Student: The target is the ascorbate-specific PTS system EIIA component: MSWISPETVLINVPAQDWQEAVQAAGHLLVKAGAAEPRYLDAMIRTVAELGPYIVLVPGMAMPHARPEDGALKVGFAAITLDHPIEFGNLDNDPVRLVIAFCAPDSDAHIQSLTQLARALGEPGFVERAVAATTTEELAEILNRGKQQP

The starting nanobody, numbered sequentially along its chain, is: QVQLVESGGGPVEAGGSLRLSCAASGRTSGIFLMAWFRQAPGKEREFLSVLLWNFDLTSIADSVKGRFTMSRDPAKITVYLQMNGLKPEDTAVYYCAAMPLGRAYDPKSYEGYDDWGQGTQVTVSS

Backbone model:
Amino acid sequence: MSWISPETVLINVPAQDWQEAVQAAGHLLVKAGAAEPRYLDAMIRTVAELGPYIVLVPGMAMPHARPEDGALKVGFAAITLDHPIEFGNLDNDPVRLVIAFCAPDSDAHIQSLTQLARALGEPGFVERAVAATTTEELAEILNRGKQQP
Amino acid sequence: QVQLVESGGGPVEAGGSLRLSCAASGRTSGIFLMAWFRQAPGKEREFLSVLLWNFDLTSIADSVKGRFTMSRDPAKITVYLQMNGLKPEDTAVYYCAAMPLGRAYDPKSYEGYDDWGQGTQVTVSS
């Protein structure tokens, strides 16, 4: 069972700051039909308000907005950045991996992230993702993290 | 390890309200989920609510939806359970729990939570 496809993945994105990185990842959610365009605007506001909280582990940020901000279905999009970017988390910056996420309600949101949580806790996960050289490779690395006991 | 301390329990008349608090300390940067459970005498722990810490999103058990709400104060690293319209069947010890990132358990199952508070008693009189 896959939760992300190569069509919602980009490699080595040239973003100058966190806002450009979030816009690139969020646009993939909109292109995939998982969220309305207004969701991307809400993601920017949420990252600005939450700041360090969206950087969940060293090197990885997970920008999002609330379900009512235009999320249509569960969606994940991922980008790697061509250079590290600071998002404001003293412990987990700089960021090279951005996974944008949406879900149509809070239950779907929490359940979807719990399914990913195993991968997020694995040593070397972010390093493996950042090392991917194709969108297919990155998607495969991300999809392996969804296996459950 | 995360230390959790519940407070705010006590006796209350049916129909009344209480607000429980759970303050977290220690290695709090690794918290993924925080949850409220309760346990009445002779029963298993019952899931009440869960909060996804970094995203400030909550889910409430159907049995208490509309009466209970969960919230957080990130500055105090504290979660709350607001309980309204209390009934005698709400009498129980209320527990706060935390799940670290990487656990990958059902967020409604008590087995996935590594850190627990000592509990606070809520007694609802008829």

Tutor: All the structures and binding outcomes here are computational estimates, and none has been measured.

Student: The first variant has L52E, R103G and K108Y. In CDR2, L52 rests on target I110, while the two CDR3 residues have no stable contact. Does it outperform the starting design?

Tutor: Yes, it is predicted to, and becomes the running best. E52 still touches target I110 and G103 stays free, but Y108 hydrogen-bonds to target D107 and lies against Q111. That new attachment may explain the gain, though no substitution is tested alone.

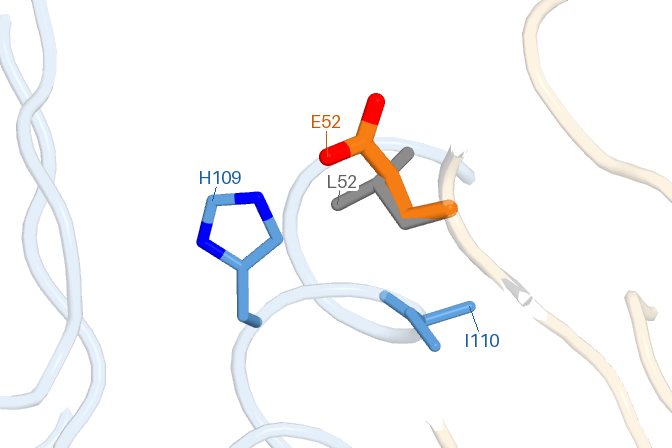
L52E near target H109 and I110, with the old side chain gray, the new one orange and target residues blue. Each close-up shows one of several predicted models, with close polar atoms joined by dashes; the text follows the consensus of the predictions, so the two can differ.

Student: F32 in CDR1 touches target L113, and P107 in CDR3 touches target I110 and T114. Should I expect F32H with P107G to boost binding?

Tutor: No, expect little change, so the running best stays. Both replacements only graze the target, but the binder shifts and its K65 forms a salt bridge with target D107, perhaps compensating.

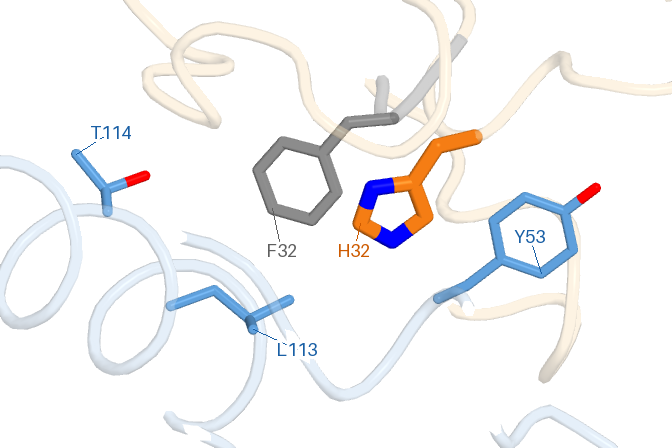
F32H near target Y53, L113 and T114.

Student: G30 in CDR1 has no lasting contact, and L101 in CDR3 meets target L56 and A117. Would binding be better or worse after G30S and L101V?

Tutor: Better, by prediction, and both carry forward. S30 stays free, while V101 meets target Y53 and L56. The smaller side chain may let the binder resettle: its E52 now hydrogen-bonds to target H64 and H109, good partners for a carboxylate.

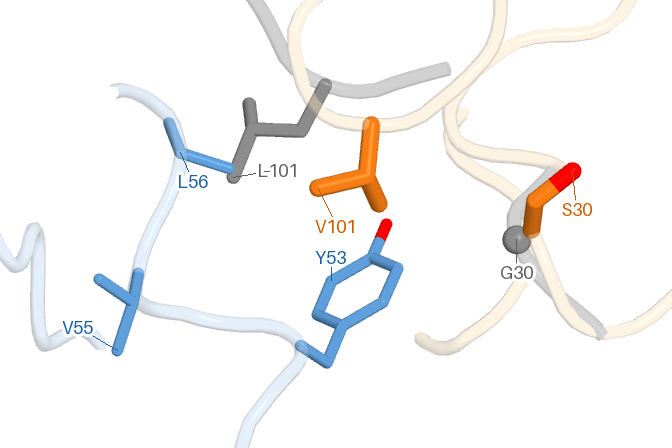
L101V and G30S, with target Y53, V55 and L56.

Student: In CDR2, F55 touches target T46, H64, A65 and R66, while S59 hydrogen-bonds to target D107 and touches I110. Would F55L with S59M hurt binding?

Tutor: No, it is expected to help, and this becomes the running best. L55 keeps target A65 and R66, including its backbone hydrogen bond to R66. M59 lies against target D107 and I110, where its longer, nonpolar chain may repay the lost serine bond.

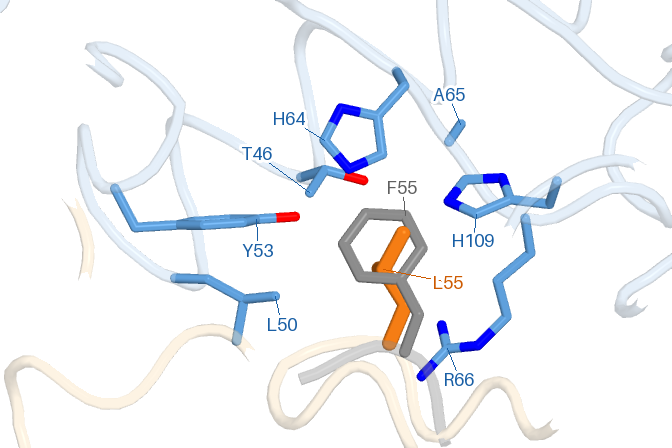
F55L near target T46, H64, A65 and R66.

Student: L55 sits against target A65 and R66, and G102 in CDR3 shares a backbone hydrogen bond with target L56. Do L55R and G102A make the binder stickier?

Tutor: No, less sticky in the model, so neither stays. R55 hydrogen-bonds to target T46 but brings positive charge near R66, and A102 loses the backbone bond. Either could be costly.

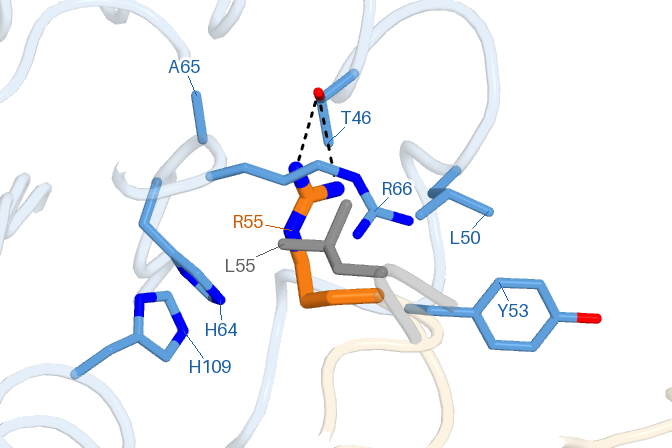
L55R near target T46, H64 and R66.

Student: L33 in CDR1 touches target L113, and P107 covers target I110, L113 and T114. What is your verdict on L33I with P107R?

Tutor: Unfavourable; predicted binding falls sharply. I33 keeps its contact, and R107 gains a salt bridge to target D107 and a hydrogen bond to Q111. However, the binder moves and E52 loses both histidine bonds, which may outweigh those gains.

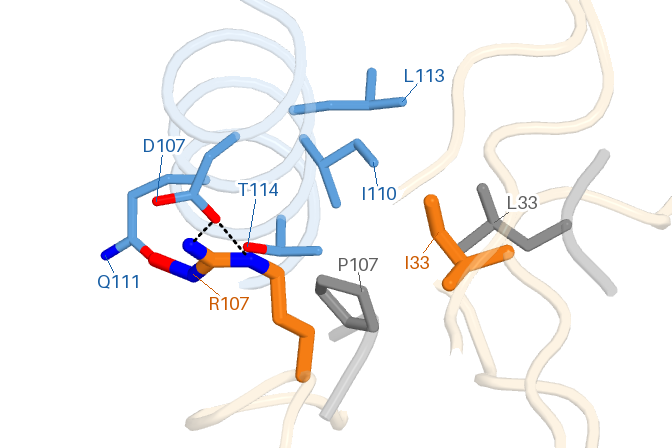
P107R and L33I near target D107, Q111 and L113.

Student: In CDR2, N54 touches target Y53, L55 touches target A65 and R66, and L57 touches target P67, S106 and H109. Does a variant with N54L, L55V and L57T outperform the running best?

Tutor: No, they are predicted to perform alike, so nothing is adopted. L54 spreads onto target T46, L50, I54 and H64, V55 keeps the backbone bond, and T57 loses target P67. The extra packing may offset losses elsewhere, including binder K65's salt bridge.

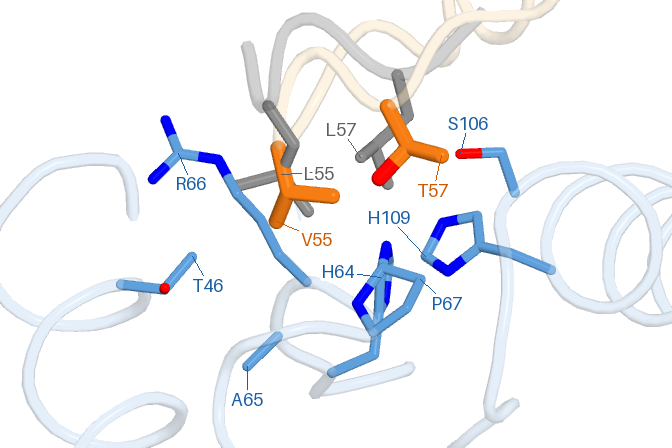
L55V and L57T near target R66, P67, S106 and H109.

Student: L33 meets target L113, and M59 meets target D107 and I110. Should I expect a boost from L33I with M59F?

Tutor: No, expect a decline. I33 moves to target T114, F59 loses target I110, and binder E52's histidine bonds break again. Isoleucine's branching or the rigid ring might unseat the binder.

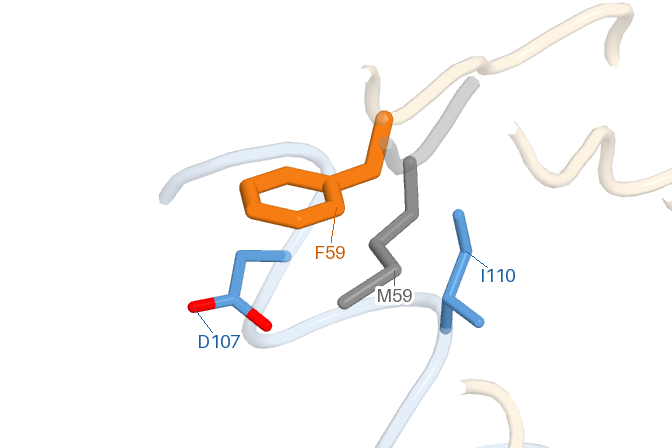
M59F near target D107 and I110.

Student: E52 bonds to the target histidines. In CDR3, Y105 bonds to target L56's backbone and touches L56, L116 and L120, while Y108 touches target Q111 and T114. Is binding better or worse after E52L, Y105R and Y108S?

Tutor: Neither; it is predicted to be similar, and the running best stands. L52 meets target I110 and L113, R105 moves to target Q115, R118 and P149, and S108 has no stable partner. The rearranged contacts may replace those lost.

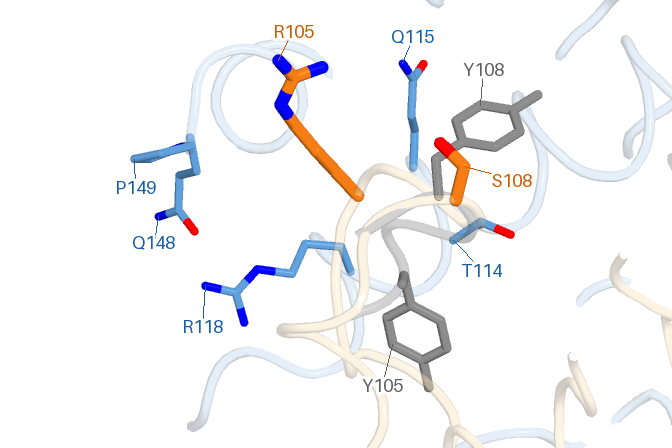
Y105R and Y108S, with target T114, Q115, R118 and P149.

Student: G102 and Y105 both bond to target L56's backbone. Would G102W with Y105W hurt?

Tutor: Yes, it's predicted to hurt. W102 covers target L56, M62, L116, A117 and L120, but W105 only brushes A117, and both hydrogen bonds go. Hydrophobic bulk seems a poor exchange for them.

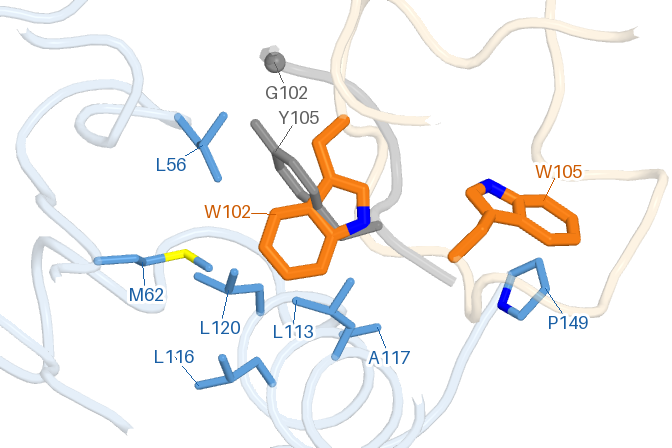
G102W and Y105W near target L56, M62, L116, A117 and L120.

Student: L55 contacts target A65 and R66, and L57 contacts target P67, S106 and H109. Do L55W and L57T make the binder stickier?

Tutor: No, it is modelled as far less sticky. T57 again loses target P67, while W55 bonds to target H64's backbone and gives up the R66 bond. Since L57T also appears in a neutral variant, tryptophan's size is the likelier cause.

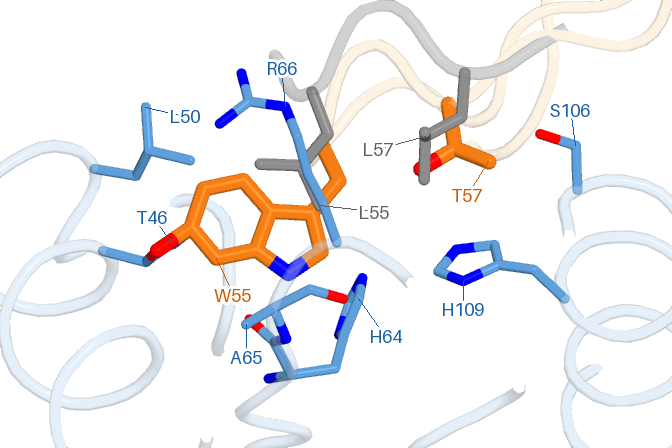
L55W and L57T near target H64, A65, R66 and H109.

Student: P107 rests on target I110, L113 and T114, and Y108 on target Q111 and T114. How would you judge P107M with Y108T?

Tutor: Unfavourably; computed binding goes down. M107 loses target I110, and T108 makes no lasting contact. The proline and tyrosine rings probably fit this helix better.

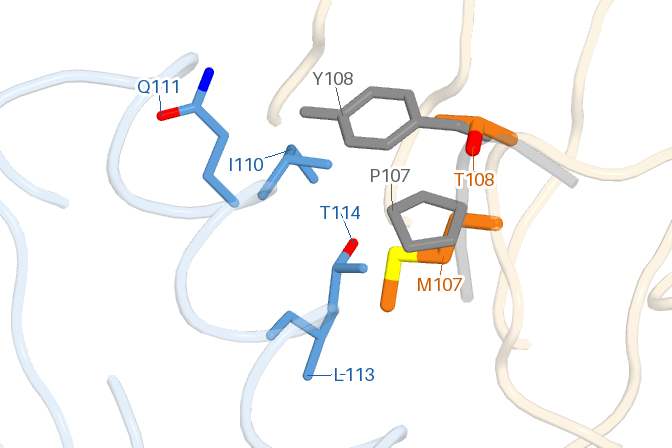
P107M and Y108T near target I110, Q111, L113 and T114.

Student: E52 bonds to target H64 and H109, N54 touches target Y53, and D106 in CDR3 grazes target T114 and A117. Does combining E52L, N54M and D106H outperform the running best?

Tutor: No, it is predicted to underperform by a wide margin. L52 touches target L113, M54 adds target L56 and H64, and H106 only skims target T114. Losing the histidine bonds may contribute, although an earlier E52L variant tolerates that.

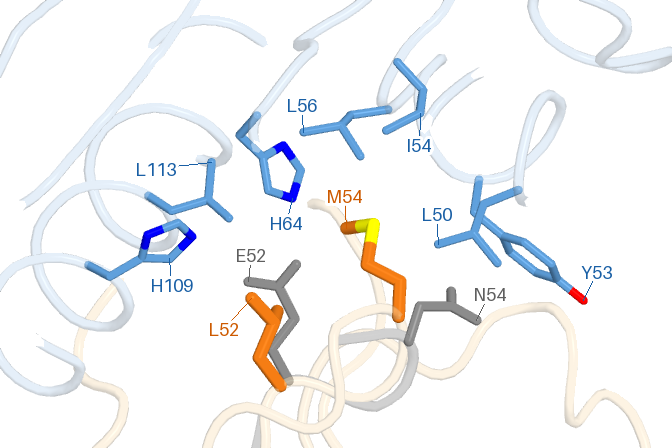
N54M and E52L near target Y53, L56, H64, H109 and L113.

Student: E52 holds those histidines, and Y105 lies on target L56, L116 and L120. Should I expect a boost from just E52L and Y105R?

Tutor: No, expect a large decline. L52 meets target L113 and R105 hardly reaches target T114, so two anchors go with little in return. Adding Y108S gives the earlier neutral variant, perhaps by letting R105 settle elsewhere, though the contacts don't explain how.

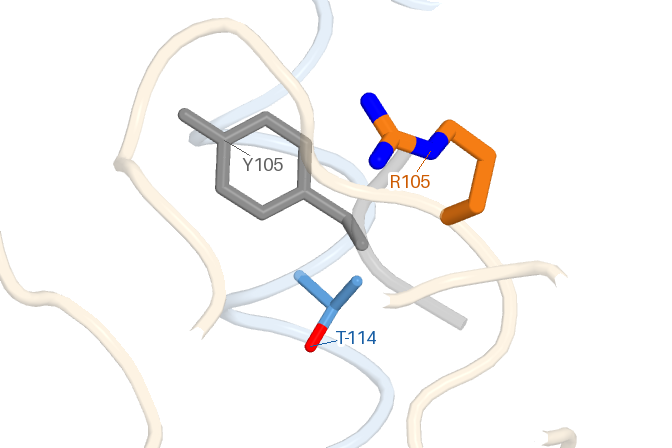
Y105R near target T114.

Student: L55 touches target A65 and R66, M59 touches target D107 and I110, and G102 bonds to target L56. Is binding better or worse after L55R, M59Y and G102S?

Tutor: Worse, the prediction says. R55 again bonds to target T46 while nearing positive R66, Y59 trades target I110 for S106, and S102 loses the backbone bond. Any of these could contribute.

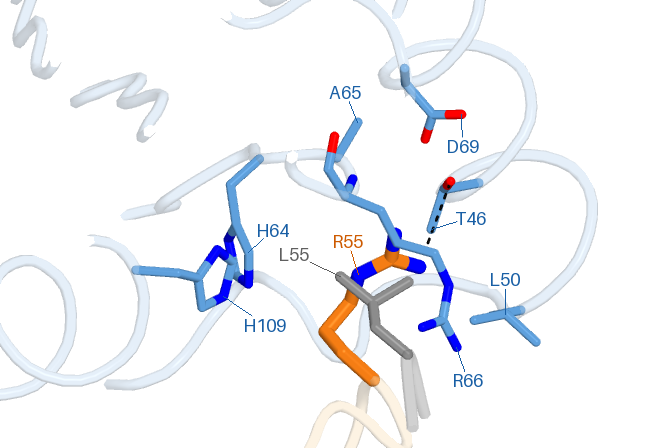
L55R near target T46, H64, A65 and R66.

Student: Which design is best overall?

Tutor: The one carrying G30S, L52E, F55L, S59M, L101V, R103G and K108Y. It has a confidently modelled interface and is predicted to bind far better than the start: QVQLVESGGGPVEAGGSLRLSCAASGRTSSIFLMAWFRQAPGKEREFLSVLEWNLDLTMIADSVKGRFTMSRDPAKITVYLQMNGLKPEDTAVYYCAAMPVGGAYDPYSYEGYDDWGQGTQVTVSS

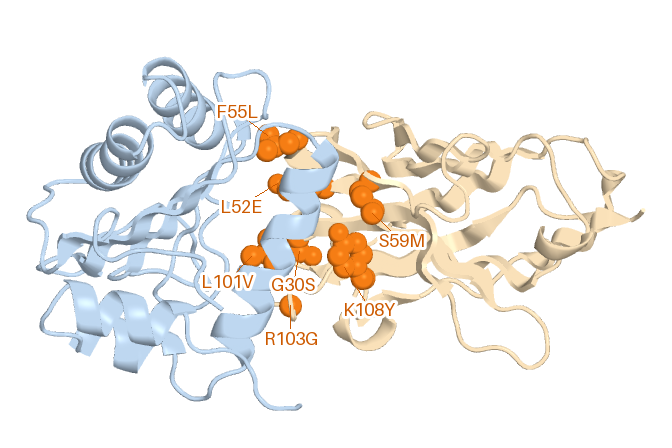
The final complex, with the target pale blue, the binder pale orange and side chains differing from the start as orange spheres.

Student: What does this target want from a binder?

Tutor: In CDR2, the predictions favor glutamate at 52 for target H64 and H109, a modest aliphatic residue at 55 with its backbone bonded to target R66, and methionine at 59 against target I110. Around target L56, they favor valine at 101, glycine at 102 and tyrosine at 105, combining packing with bonds to the target backbone. Binder F32, L33, P107 and Y108 supply largely nonpolar surfaces for the target helix spanning I110 to T114.

They disfavor variants with arginine or tryptophan at 55, aromatics at 59, isoleucine at 33, long side chains at 107 or a replacement for glycine at 102. Because the substitutions come in groups, these individual preferences are inferences. Broadly, new contacts tend not to improve predicted binding when they displace the hydrogen bonds to target H64, H109, R66 or L56.